# Nanobody mutations against an Oceanospirillum cyclase

The target is a cyclase from Oceanospirillum, and the sequence used here may be just one domain of it. The binder is a 125-residue nanobody (VHH).

Target sequence: MAMFVVNHKVNDFSTWKLVYDAHQATRNKFGIHDHFVIQSENDPNDVTIIGEGTEQHLRAFLASDELLNAMHSAGVIGEPKVIVGEDCL

Starting nanobody sequence: QVQLVESGGGSVQAGGSLRLSCAASGRTSSISAVAWFRQAPGKERENVAVIRLSSGSTYYAESVKGRFTISRDNAKNTVYLQMNSLKPEDTAVYYCAALFIWFDDSIREEDYGYWGQGTQVTVSS

This is the structural model for those sequences.
Amino acid sequence: MAMFVVNHKVNDFSTWKLVYDAHQATRNKFGIHDHFVIQSENDPNDVTIIGEGTEQHLRAFLASDELLNAMHSAGVIGEPKVIVGEDCL
Amino acid sequence: QVQLVESGGGSVQAGGSLRLSCAASGRTSSISAVAWFRQAPGKERENVAVIRLSSGSTYYAESVKGRFTISRDNAKNTVYLQMNSLKPEDTAVYYCAALFIWFDDSIREEDYGYWGQGTQVTVSS
């Protein structure tokens, strides 16, 4: 299992969160499991998601129409920053 | 949706040059990178070059380095592949592909969600 960190800005967190929560079934289908959703202390629309999946599942999800459509509907702004790696604790 | 259309393919003698174009339409603001791939008959599709649209950073497969140049014209939503010093081994169908979320080196074809229909390049000796 790989860990992922995704950071992006959104137009409005409450709107984004509704779409994000509705997208859970699609994430499960891709084998993607979130652990944390974090708002920045200094900007409630600066959102970080931390979770896990296999590298293969993460690449398929990140390339999918399903994610692109969800990000558009959720009001994600700009290019997400993505880190994929291992938990070293 | 993003649509990609390649053009500029054709036949050329070895040592010649061609310039391929990849025109993007639709949700082009979502595109993070554009890549060229190629597939020769009986071979797997391989990455040729990548350009990251935000920074202009480029990557080239070792087999084309120094001969091919990937570039962009953001005003036209178009990416180019200038192919110089062409060899018979460059004969392939060339595809452009778009990636929305960059991570790692993003040179694998499974990272790219949208693909053009391809354009044939034939290099005769």

The site on the target spans a helical region, from Glu55 to His72, and a neighbouring loop and strand, from Gly78 to Val84. Residues are numbered sequentially along each chain, without an antibody numbering scheme.

All structures and binding changes here are computed predictions, with none measured in the lab. Each trial mutates the parent sequence, meaning the best design so far, and is compared with it.

## Trial 1: R108H

The R108H variant's predicted binding parallels that of the parent sequence, which stays in place. In the binder's CDR3, Arg108 forms a salt bridge with the target's Glu55 but also lies against the like-charged Arg59. Histidine loses the bridge and only grazes Arg59. Giving up an attraction and a repulsion together may roughly balance out in this setting.

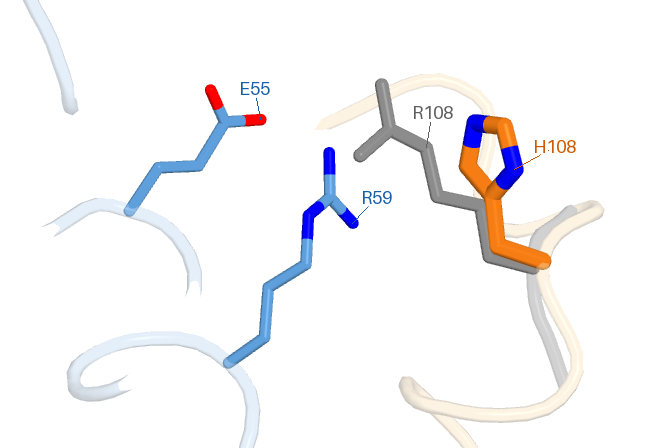
R108H near Glu55 and Arg59, with the old side chain in gray, the new one in orange and target residues in blue. In every panel, a dashed line is a polar contact in that particular model; the discussion ignores those that don't recur across predictions.

## Trial 2: S32G

S32G is predicted to reduce affinity and is dropped. Ser32, in CDR1, makes only marginal contact with the target's Glu79, and the glycine variant cannot be placed reliably on the target. So small a contact hardly explains the result, though glycine may make the loop too flexible.

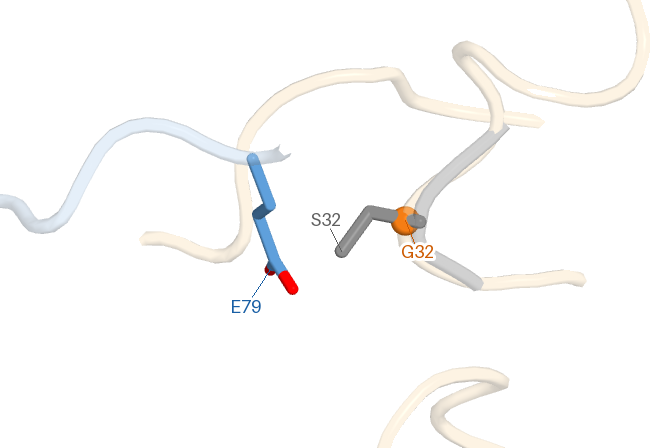
S32G beside the target's Glu79.

## Trial 3: S32V, I101L and W102L

The call for S32V, I101L and W102L together is that predicted binding is up, and this variant becomes the parent sequence. Val32 rests against the target's Glu79 more fully than serine does. In CDR3, Leu101 keeps isoleucine's hydrophobic contacts with the target's Leu62, Met71 and Val82, and trades Leu67 for Pro80.

Trp102 only brushes Glu79 and Val82, whereas Leu102 lies against Lys81 and forms backbone-to-backbone hydrogen bonds with Pro80 and Val82. Elsewhere, the binder's Phe103 loses contact with Arg59 and Val84, and its Asp104 loses a salt bridge to Arg59. Pairing with the target's strand may outweigh these losses, but no single mutation can be credited.

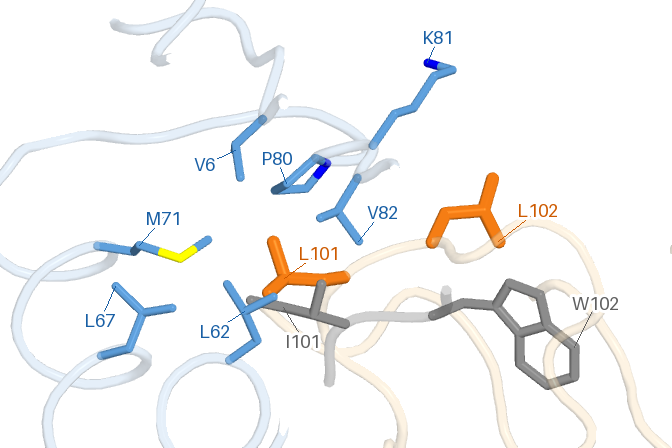
I101L and W102L among target residues including Leu62, Met71, Pro80, Lys81 and Val82.

## Trial 4: L102W, D111N and G113A

The variant with L102W, D111N and G113A is predicted to be less able to bind the target, and it is set aside. In the parent's CDR3, Leu102 pairs with the target's strand, Asp111 forms a salt bridge with Arg59, and Gly113 skims Ala63. The variant has no dependable modelled position. Removing the charge that faces Arg59 is a plausible cause, although the mutations are not separated here.

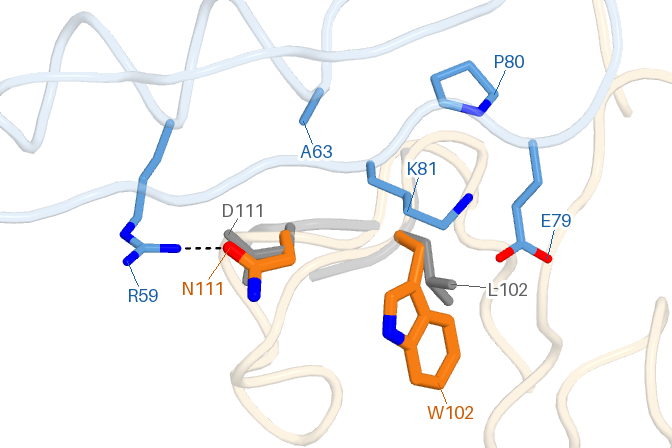
L102W and D111N with the target's Arg59, Ala63, Glu79, Pro80 and Lys81.

## Trial 5: I107T

Under I107T, the interface is expected to become stronger, so the mutation is carried forward. Neither isoleucine nor threonine at this CDR3 position contacts the target consistently. The binder's Phe103 regains the target's Val84, while its Arg52 moves near the like-charged Lys81. Any benefit is probably indirect, perhaps through the way the loop settles.

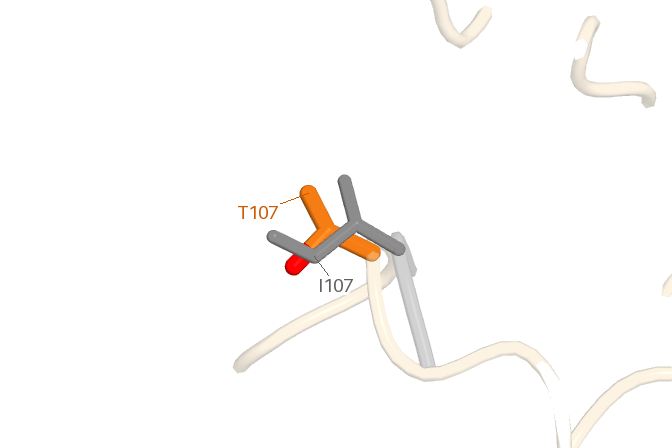
I107T, with no target residue close enough to be drawn.

## Trial 6: R27T, S30T and F100Y

According to the prediction, R27T, S30T and F100Y make the binder worse at holding the target, and none is kept. In CDR1, Thr27 loses arginine's hydrogen bond to the target's Asn69 and its contact with His72. Thr30 meets Leu68 and His72, where serine only grazes Leu68.

In CDR3, Tyr100 keeps phenylalanine's contact with Leu68, adds Ala63 and Met71, and hydrogen-bonds to the backbone of Leu62, Ala63 and Ser64. Extra contacts do not guarantee a better prediction. Burying a hydroxyl may carry a cost, but the responsible mutation is unknown.

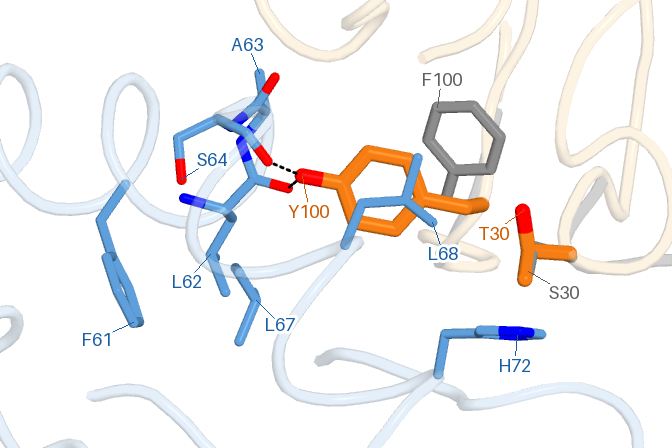
F100Y and S30T near target residues including Leu62, Ala63, Ser64, Leu68 and His72.

## Trial 7: R27H and D104L

The variant with R27H and D104L falls far short of the parent sequence in predicted binding and is discarded. In the parent, the binder's Arg27 engages the target's Asn69 and His72, while Asp104 in CDR3 lightly touches Val82 and Ile83. The variant's placement is too uncertain to read new contacts from. Leucine might seem suited to those hydrophobic neighbours, but it could disturb the loop, and either mutation may be responsible.

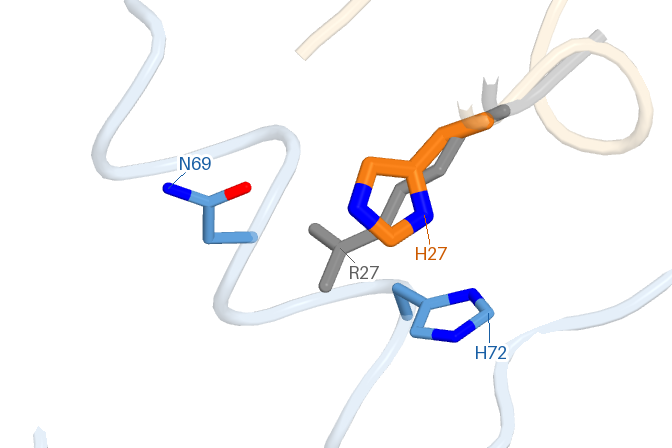
R27H beside the target's Asn69 and His72.

## Trial 8: S55D and L99S

S55D and L99S are jointly predicted to enhance affinity, and both enter the parent sequence. Binder positions 55, in CDR2, and 99, in CDR3, have no lasting contact with the target before or after. The binder's Phe103 even loses the target's Val84. The contacts do not explain this gain.

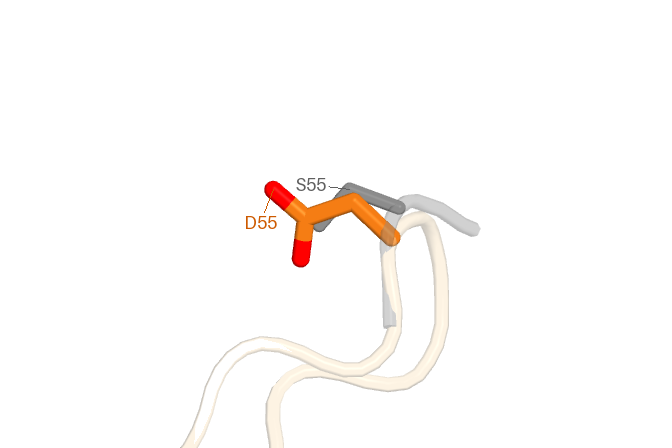
S55D, with no target residue near enough to show.

## Trial 9: R108H

The call for R108H on the current parent sequence is that predicted binding is down, so arginine stays. The binder again loses both its salt bridge to the target's Glu55 and its like-charge encounter with Arg59. His108 makes no persistent contact, although the binder's Glu110 now meets Arg59.

The same mutation is about neutral in trial 1. The Glu55 bridge may matter more now that the rest of CDR3 has changed, so a mutation's effect needs to be read against its parent.

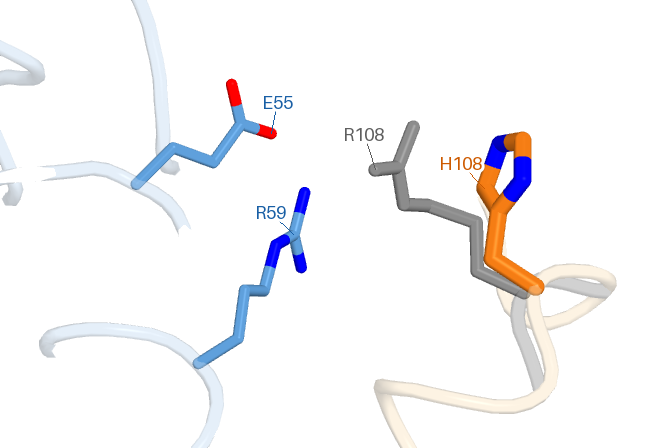
R108H with the target's Glu55 and Arg59.

## Trial 10: Y112I and Y114L

Y112I and Y114L are predicted to leave the binder much less able to bind, and both are dropped. At the end of CDR3, Tyr112 only skims the target's Ala63, while Tyr114 hydrogen-bonds to Asp65 and lies against Asp65 and Leu68. The variant yields no trustworthy complex. Leucine has neither a ring nor a side-chain hydrogen-bond donor, which may matter at 114, though Tyr112 could also be supporting the loop.

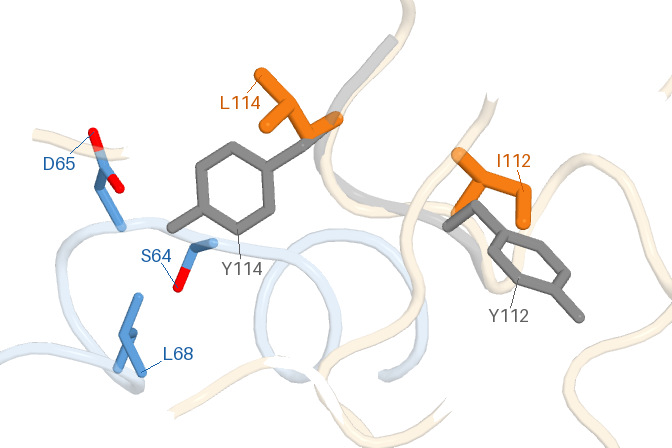
Y114L and Y112I near the target's Ser64, Asp65 and Leu68, with the variant laid onto the earlier design's pose.

## Trial 11: R27I

Under R27I, the modelled interface is about as strong as before, and the parent sequence is unchanged. The binder's Arg27 touches the target's Leu68 and His72 and hydrogen-bonds to Asn69, while isoleucine keeps only His72. The hydrogen bond therefore appears dispensable, which cautions against blaming its loss alone for trials 6 and 7.

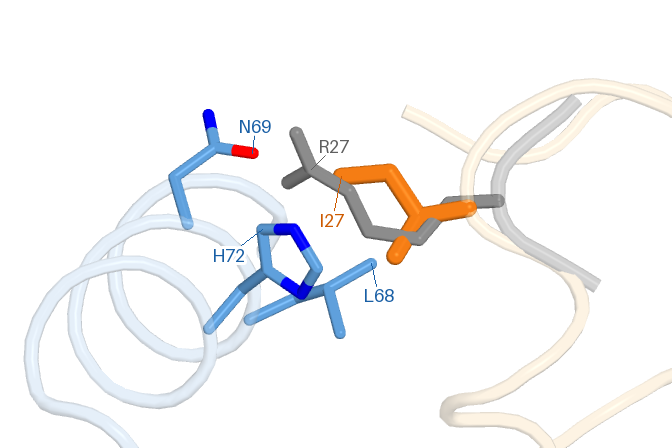
R27I next to the target's Leu68, Asn69 and His72.

## Trial 12: L101Y

According to the prediction, L101Y makes the binder far worse at holding the target, so leucine is retained. Tyr101 keeps leucine's contacts with the target's Leu62, Met71, Pro80 and Val82, adds Leu67, and hydrogen-bonds to the Leu62 backbone. However, the neighbouring binder residue Phe100 loses Ala63, Leu67 and Met71. The larger, polar-tipped ring probably crowds this hydrophobic patch and displaces its neighbour.

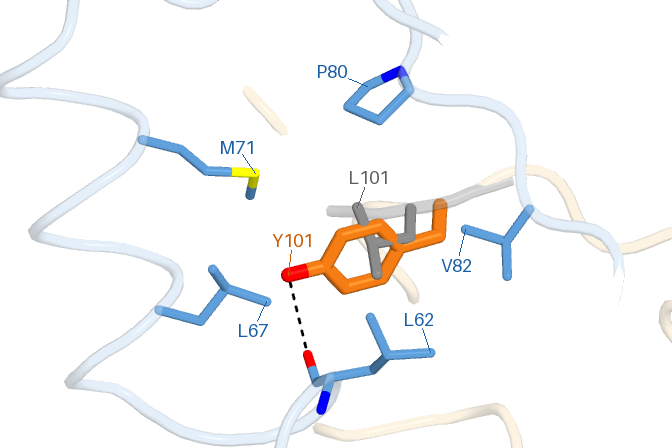
L101Y among the target's Leu62, Leu67, Met71, Pro80 and Val82.

## Trial 13: S106P

The S106P variant outperforms the parent sequence in predicted binding and replaces it. Neither residue at this CDR3 position holds a contact with the target, but the binder's Glu110 and Asp111 both gain close contact with the target's Arg59. Proline restricts the backbone and may favor a loop shape that presents these acidic residues well.

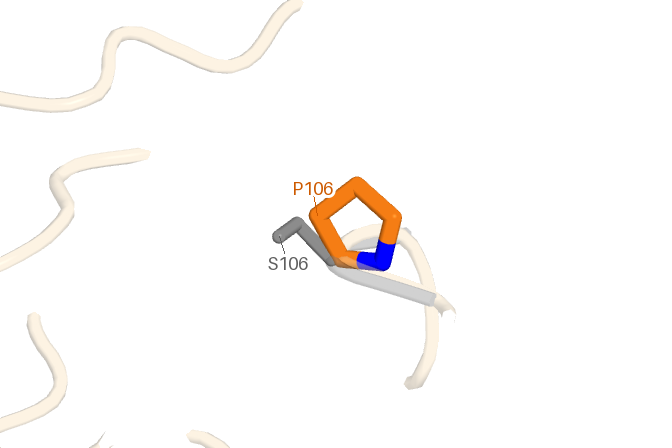
S106P, with no target residue within drawing range.

## Trial 14: D111M

D111M is predicted to reduce affinity sharply and is not kept. The binder's Asp111 sits against the target's Arg59 in a salt bridge, whereas uncharged methionine finds no regular partner. The binder's Arg108 also loses contact with Arg59, and Phe100 with Ser64. Along with trial 4, which includes asparagine here, this suggests that the negative charge helps anchor CDR3.

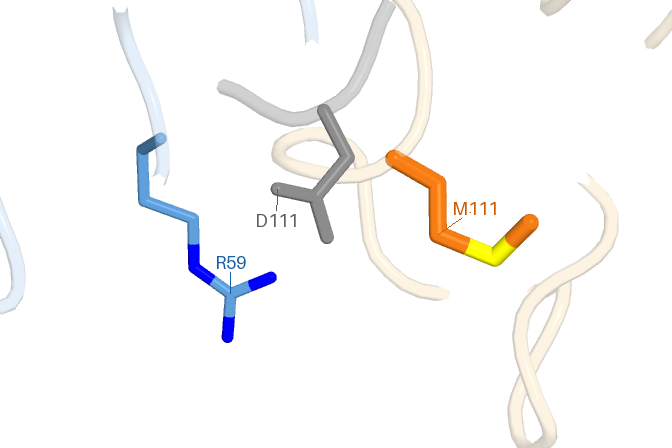
D111M beside the target's Arg59.

## Trial 15: L102W

The call for L102W alone is that predicted binding is up, and the variant becomes the parent sequence. Tryptophan keeps leucine's contact with the target's Glu79 and the backbone hydrogen bonds to Pro80 and Val82, while giving up Lys81. The binder's Asp104 gains a backbone hydrogen bond with Val82, and this extended strand pairing may explain the improvement.

The mutation restores the starting residue and shows that the pairing does not require leucine. It also hints that the decline in trial 4 comes from the other mutations, although the parent differs.

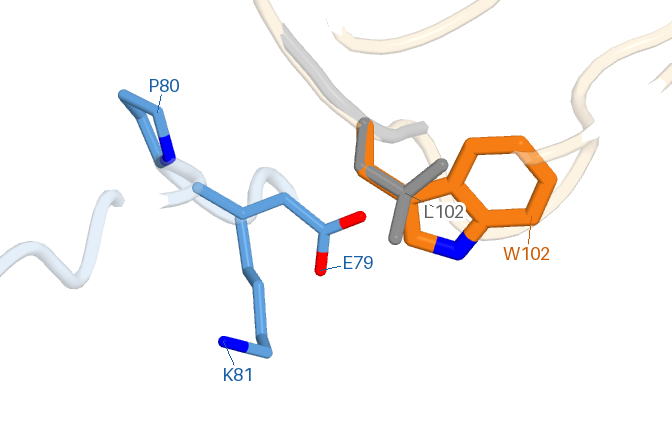
L102W with the target's Glu79, Pro80 and Lys81.

## Trial 16: Y114W

Y114W is predicted to leave the binder about as able to bind as before, and tyrosine stays. Trp114 keeps the hydrogen bond to the target's Asp65 and the contact with Leu68, but no longer rests against Asp65. The binder's Gln1 picks up Asp65, and Asp104 meets Ile83. Either aromatic hydrogen-bond donor seems to serve here.

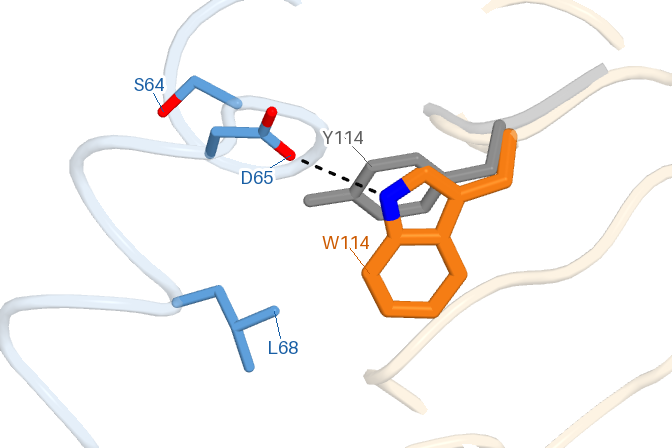
Y114W near the target's Ser64, Asp65 and Leu68.

## The final design

The best design is the trial 15 variant, which differs from the start by S32V, S55D, L99S, I101L, S106P and I107T. It is predicted to bind far better than the starting nanobody, and its interface is modelled with confidence.

Final nanobody sequence: QVQLVESGGGSVQAGGSLRLSCAASGRTSSIVAVAWFRQAPGKERENVAVIRLSDGSTYYAESVKGRFTISRDNAKNTVYLQMNSLKPEDTAVYYCAASFLWFDDPTREEDYGYWGQGTQVTVSS

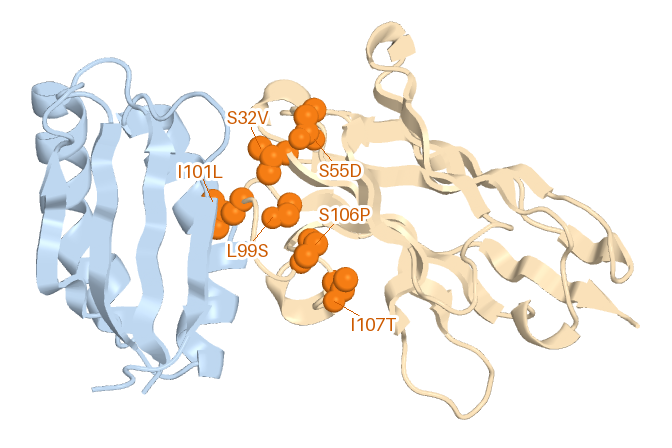
The whole final complex, with the target in pale blue, the binder in pale orange and side chains that differ from the start as orange spheres.

## What the target wants from a binder

The predictions favor a hydrophobic CDR3 core. The binder's Phe100, Leu101 and Phe103 cover the target's Leu62, Leu67, Leu68, Met71, Pro80, Val82 and Val84. Position 101 suits a branched aliphatic side chain, and tyrosine there is best avoided. Alongside this core, the backbone at 102 and 104 pairs with the target's Pro80 and Val82, with tryptophan preferred to leucine at 102 in the final setting.

Around the core, the predictions favor Asp111 opposite the target's Arg59, Arg108 opposite Glu55, and tyrosine or tryptophan at 114 to hydrogen-bond with Asp65. The binder's Val32, Arg52 and Ser54 meet Glu79, while position 27 accepts arginine or isoleucine against His72. Pro106 and Thr107 appear to help indirectly by shaping the loop.

Other changes to avoid, on these predictions, are removing the charge at 111, placing glycine at 32, and replacing Tyr112 and Tyr114 together with aliphatic residues.